# Side-chain substitutions in a nanobody designed against Regulator of G-protein signaling 1

A lone tryptophan, set among hydrophobic side chains on a helix, distinguished the site studied on Regulator of G-protein signaling 1 from Phasianidae. Nothing was assayed: all structures and effects on binding were computed.

Target sequence: MLVAGGQGVFREFLKSEFSEENIEFWLACEDYKKTKADHLHGKAERIYEEFVQSDAIKQINIDHQMREATAKRAQDPTHTSFDEAQRTVYILMERDSYPRFLKSKTYLNLLNQLQTNNSK

Starting nanobody: QVKLQESGGGLVQPGESLTLSCAVSVRDFSLYALGWYRQAPGKQREMVASIGQFGITDYLDSVKGRFTVSRDNTKNTVKLQMNSLKPEDTAIYYCNAFRFSPDGLYGYWGQGTQVTVSS

Residues were numbered sequentially along each chain, not by an antibody convention. The binder's CDR3 loop reached the tryptophan, W26, along with the target's N-terminus and its helical surface from Y98 to Y107. CDR2 lay against target residues between R87 and K103, while the framework met those between L102 and Q115. Each step made one substitution in the parent, the best design up to that point.

## 1. F54L

The predicted consequence of F54L in CDR2 was weakened binding, and the parent was kept. Binder F54 had rested against target R87, Y90, I91 and E94, with a backbone hydrogen bond to E94. The leucine variant could not be placed reliably, so it remained an inference that this helical surface needed the broad face of an aromatic ring.

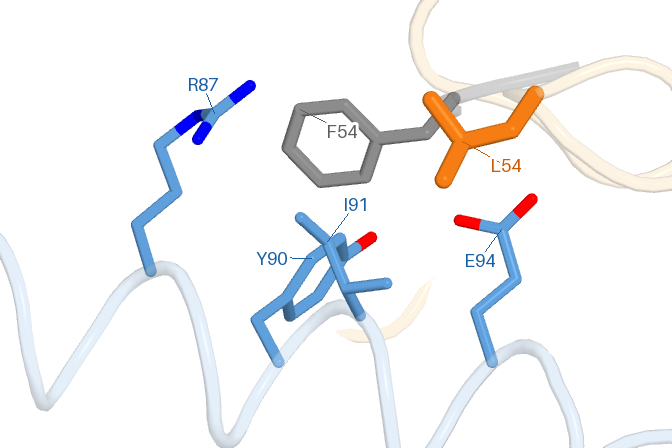
F54L beside target R87, Y90, I91 and E94, with the old side chain in gray, the new in orange and target residues in blue. Dashes in these pictures mark polar contacts in a single prediction; the text goes by what most predictions agree on, which may be fewer bonds.

## 2. Y59R

After Y59R in CDR2, the binder was predicted to hold the target about as tightly as the parent did. The tyrosine had only grazed target K103, and arginine found no lasting partner, suggesting a peripheral position. The substitution was not adopted.

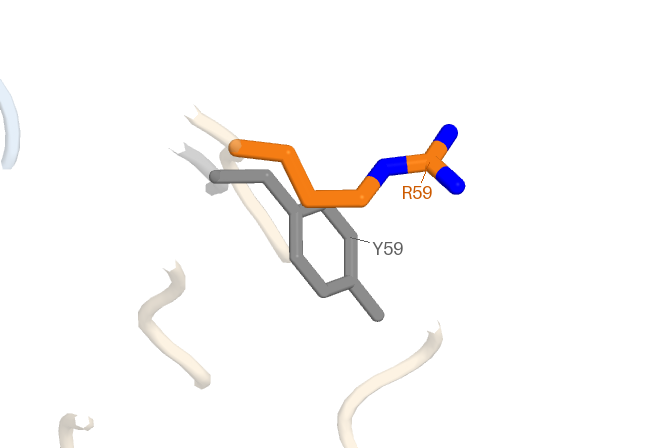
Y59R, with no target residue near enough to be drawn.

## 3. G107K

The computed outcome of G107K in CDR3 was a large loss of binding, and it was discarded. The glycine had formed a backbone-to-backbone hydrogen bond with target M1, whereas the lysine variant gave no dependable model of the complex. Burying a charge among the largely nonpolar target residues nearby may have been too costly.

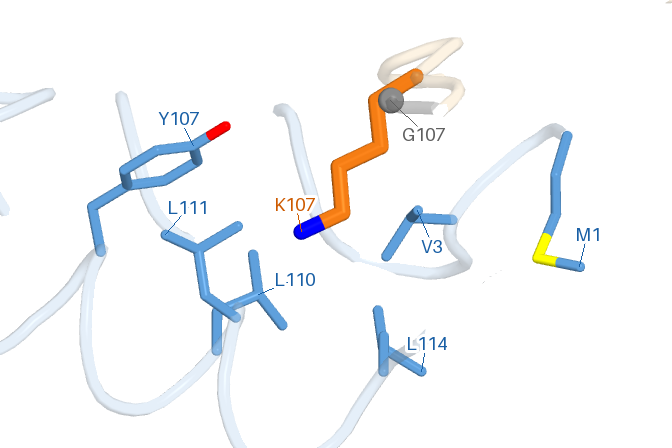
G107K among target M1, V3, Y107, L110, L111 and L114.

## 4. G107I

G107I raised the binder's predicted affinity, and the variant became the parent. Isoleucine kept the backbone bond to target M1 and added packing against target V3, Y107 and L114. Binder Y37 also gained packing with target L111, as did binder N96 with target Y107. Set beside the lysine result, this suggested a hydrophobic space that glycine had left empty and a nonpolar side chain could fill.

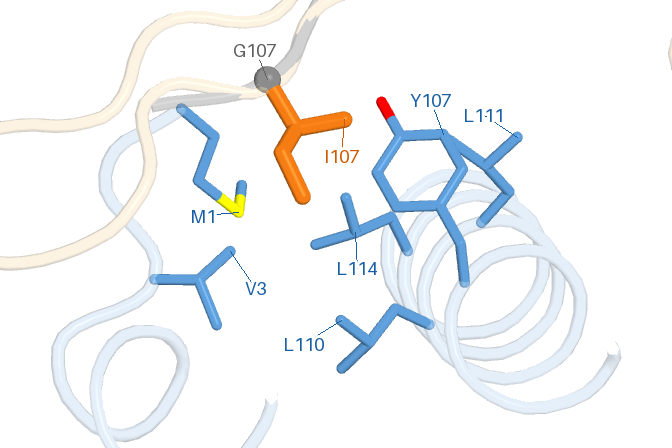
G107I among target M1, V3, Y107, L110, L111 and L114.

## 5. D58T

When D58T was introduced into the parent's CDR2, modelled binding held steady. Threonine still touched target P99 but gave up the salt bridge to target K103, while binder M47 gained contact with target L102. Either the bridge contributed little, as is common for exposed ion pairs, or the new packing offset its loss. Aspartate was retained.

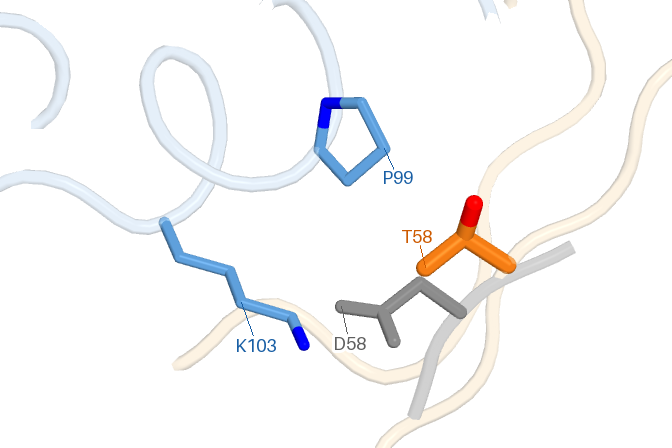
D58T beside target P99 and K103.

## 6. F98Y

The CDR3 variant F98Y was predicted to bind less strongly than the parent and was set aside. The phenylalanine had nestled among target Y98, F101, L102 and Y107, of which tyrosine kept only L102. Packing was also lost between binder N96 and target Y107, and between binder F100 and target L27. The added hydroxyl probably fitted poorly in this hydrophobic pocket and displaced the loop.

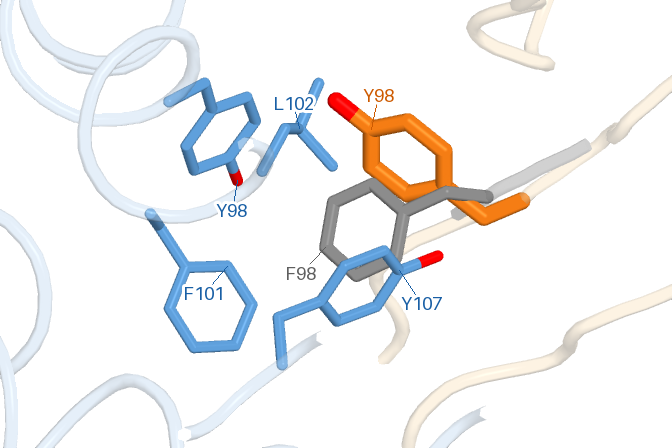
F98Y among target Y98, F101, L102 and Y107.

## 7. I56F

The modelled consequence of I56F in CDR2 was strengthened binding, and it was carried forward. Isoleucine had touched target E94 and R95, and phenylalanine extended this footprint to I91. The wider coverage of the helix apparently outweighed the loss of packing between binder Q53 and target Y90. Even charged residues can support a ring in this way, through the aliphatic stems of their side chains.

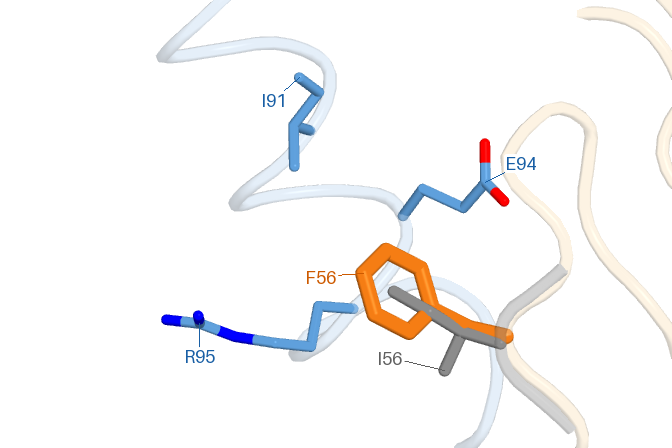
I56F against target I91, E94 and R95.

## 8. S101P

After S101P in CDR3, the binder was expected to hold the target far more loosely than the parent did, so serine stayed. The backbone hydrogen bond to target Q7 survived, but neighbouring residues suffered: binder F100 parted from target W26 and L27, and binder D103 from target L2. Proline restricts backbone geometry and lacks an amide hydrogen, and it plausibly reshaped the loop.

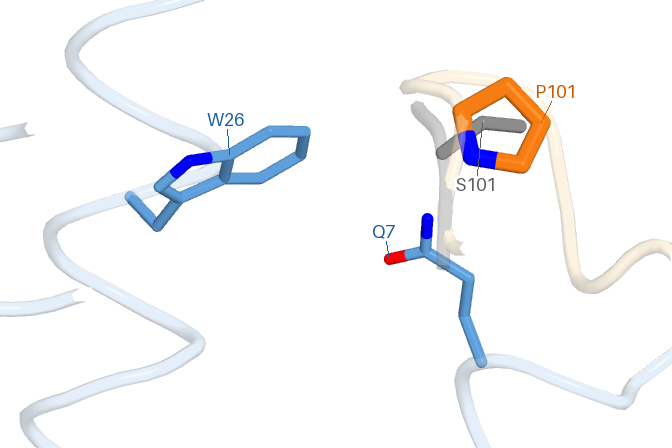
S101P near target Q7 and W26.

## 9. Y106W

The predicted outcome of Y106W in CDR3 was no real change in binding, and the parent stood. Tyrosine had lain against target L2, and the larger indole reached M1 as well. Extra side-chain contact with a chain end, which is often mobile, may have been worth little.

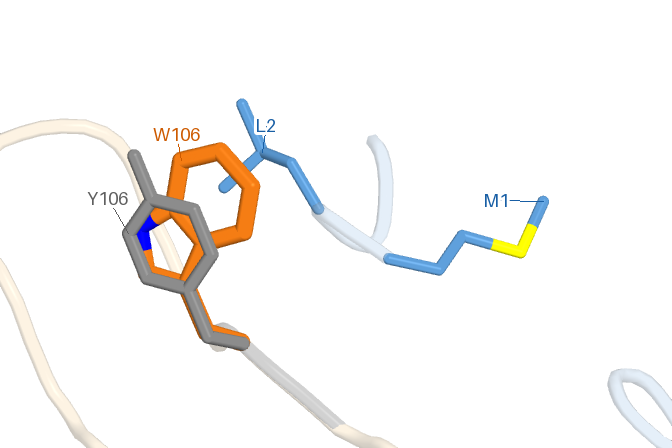
Y106W beside target M1 and L2.

## 10. F56L

F56L lowered the computed affinity and was not retained. Where the CDR2 phenylalanine had spanned target I91, E94 and R95, leucine met only R95. Binder Q53 recovered its packing with target Y90, evidently without making up the difference. As with the original isoleucine, an aliphatic side chain seemed to lack the reach of the ring.

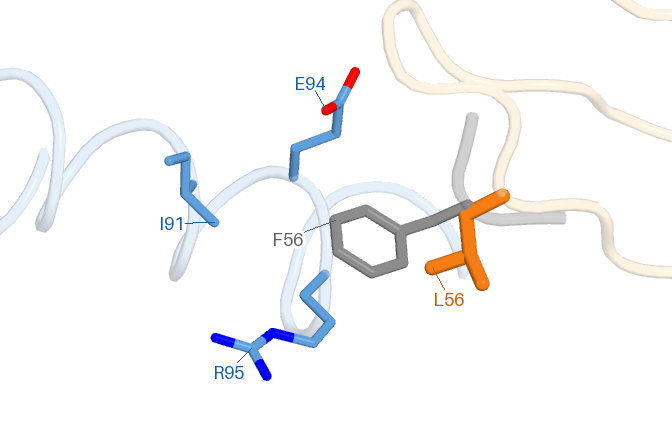
F56L against target I91, E94 and R95.

## 11. F98R

When F98R was introduced into the parent, predicted binding declined sharply, and it was rejected. The substitution removed the CDR3 ring seated among target Y98, F101, L102 and Y107, and no trustworthy arrangement of the complex emerged. A pocket that had disfavored a hydroxyl was presumably even less able to accept a long, charged side chain.

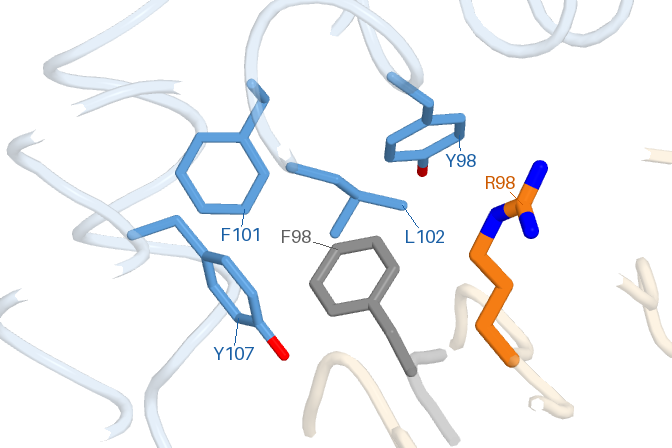
F98R among target Y98, F101, L102 and Y107.

## 12. I107G

The I107G variant, a reversion in CDR3, was modelled as binding less strongly than the parent, so isoleucine remained. In this parent it had packed against target V3, Y107, L110 and L114. Glycine merely brushed target L2 and L111, and the backbone bond to M1 was lost, as was the contact of binder D103 with target L2. The side chain therefore appeared to help hold the target's N-terminus against the loop.

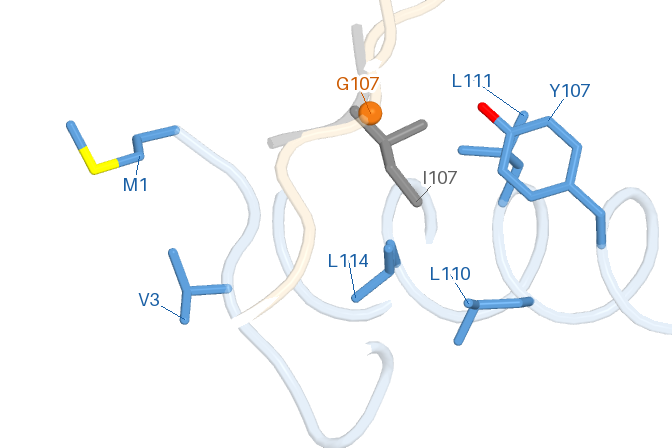
I107G among target M1, V3, Y107, L110, L111 and L114.

## 13. L105Y

The consequence of L105Y in CDR3 was weakened predicted binding, and leucine was kept. Tyrosine preserved the backbone bond to target V3 and the contact with G6, and added packing against target V3, Q7 and L110. Binder Q53 also regained packing with target Y90. These contacts did not explain the loss, a reminder that touching more of the target need not improve a design.

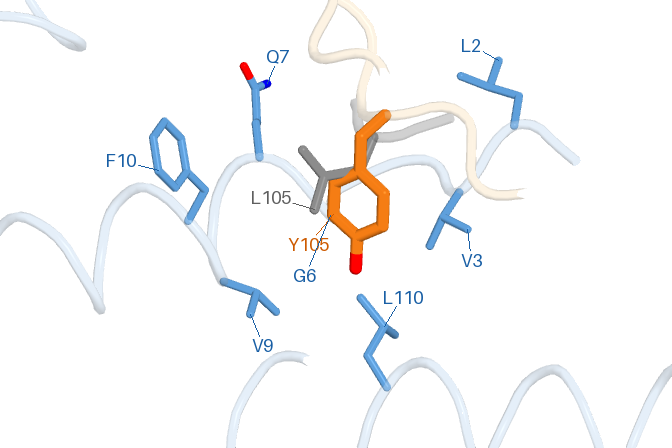
L105Y near target V3, G6, Q7, F10 and L110.

## 14. F54Y

After F54Y in CDR2, the binder was predicted to hold the target more tightly than the parent did, and the variant replaced it. Tyrosine maintained the packing against target R87, Y90, I91 and E94 and the backbone bond to E94. Nearby, binder Q53 settled against target Y90, and the backbone of binder G55 gained a hydrogen bond to target E94. The hydroxyl had no identified bonding partner, so the benefit may have come from better seating of the loop.

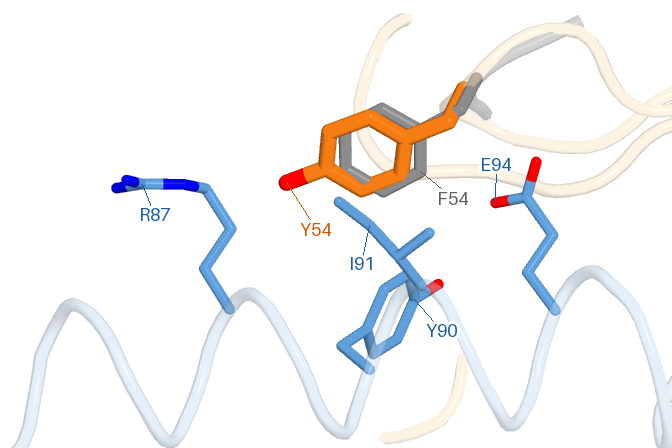
F54Y beside target R87, Y90, I91 and E94.

## 15. F100Q

The computed outcome of F100Q in CDR3 was a gain in binding, and it was carried forward. Phenylalanine had contacted target Q7, F10, I23, W26 and L27. Glutamine packed only against I23 and W26 but formed a hydrogen bond to Q7. Binder L105 gained contact with target F101, and binder Y106 with target M1.

Against this, binder A33 lost contact with target Y98, and hydrogen bonds disappeared between binder Q53 and target Y90 and between the binder's P102 backbone and target Q7. A slimmer, polar side chain may have satisfied Q7 while letting CDR3 settle, although such mixed changes left the cause uncertain.

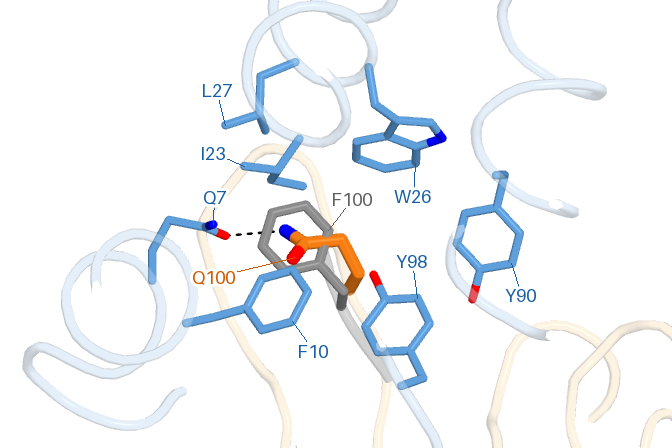
F100Q with target Q7, F10, I23, W26 and L27.

## 16. F56A

F56A reduced the predicted affinity and was dropped. Alanine touched only target E94, giving up I91 and R95, and the backbone bonds from binder positions 55 and 56 to E94 both vanished. The ring thus seemed to position the CDR2 backbone as well as cover the helix.

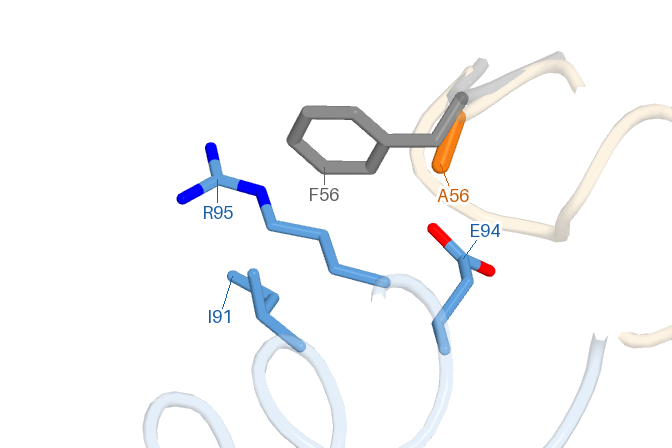
F56A against target I91, E94 and R95.

## 17. D58S

When D58S was introduced into CDR2, computed binding stayed about level, and the parent was retained. Serine kept the contact with target P99 and replaced the salt bridge to target K103 with a hydrogen bond, while binder Q100 gained a hydrogen bond to target Y98. Together with the threonine result, this implied that a negative charge was dispensable here.

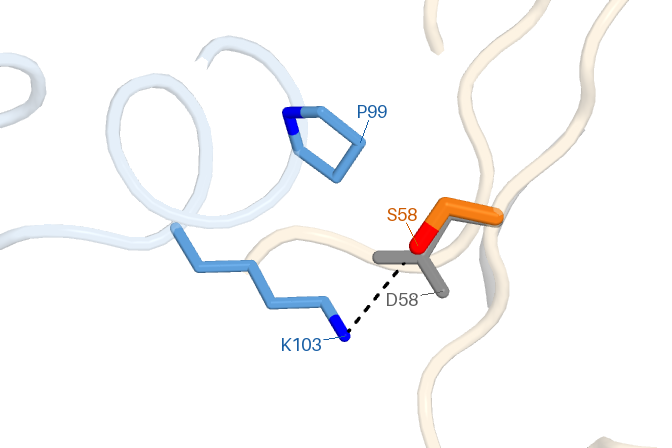
D58S beside target P99 and K103.

## The resulting design and the target's preferences

The best design combined F54Y, I56F, F100Q and G107I. It was predicted to bind far better than the starting nanobody, and its interface was modelled with confidence.

Final sequence: QVKLQESGGGLVQPGESLTLSCAVSVRDFSLYALGWYRQAPGKQREMVASIGQYGFTDYLDSVKGRFTVSRDNTKNTVKLQMNSLKPEDTAIYYCNAFRQSPDGLYIYWGQGTQVTVSS

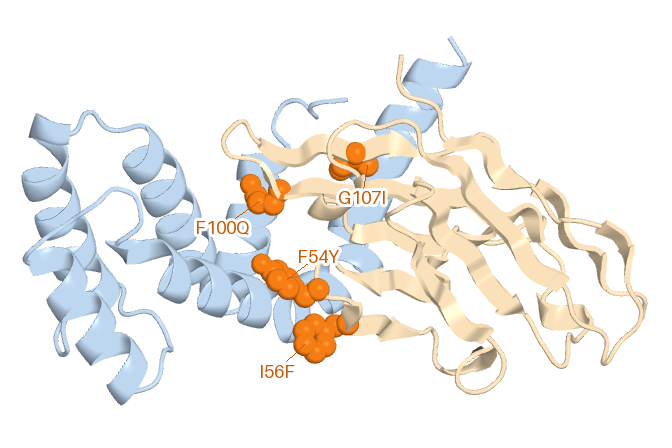
The whole final complex, with the target in pale blue, the binder in pale orange and the side chains that differ from the start as orange spheres.

In CDR3, the predictions favored nonpolar anchors: phenylalanine at binder position 98, in the pocket of target Y98, F101, L102 and Y107, and isoleucine at position 107, against target V3, Y107, L110 and L114. At position 100 they preferred glutamine, able to bond to target Q7, over phenylalanine. In CDR2 they favored aromatic rings along the target helix from R87 to R95, with tyrosine at 54 and phenylalanine at 56. Backbone hydrogen bonds to target M1, V3 and E94 accompanied these anchors, as did contacts from binder framework residues Y37, R45, M47 and W109, which were never varied.

Binder positions 58, 59 and 106 tolerated the substitutions tried without benefiting from them. The predictions disfavored aliphatic residues at 54 and 56, tyrosine at 98 and 105, and glycine at 107. They weighed most heavily against proline at 101 and against a positive charge at 98 or 107, where the target offered a largely hydrophobic surface.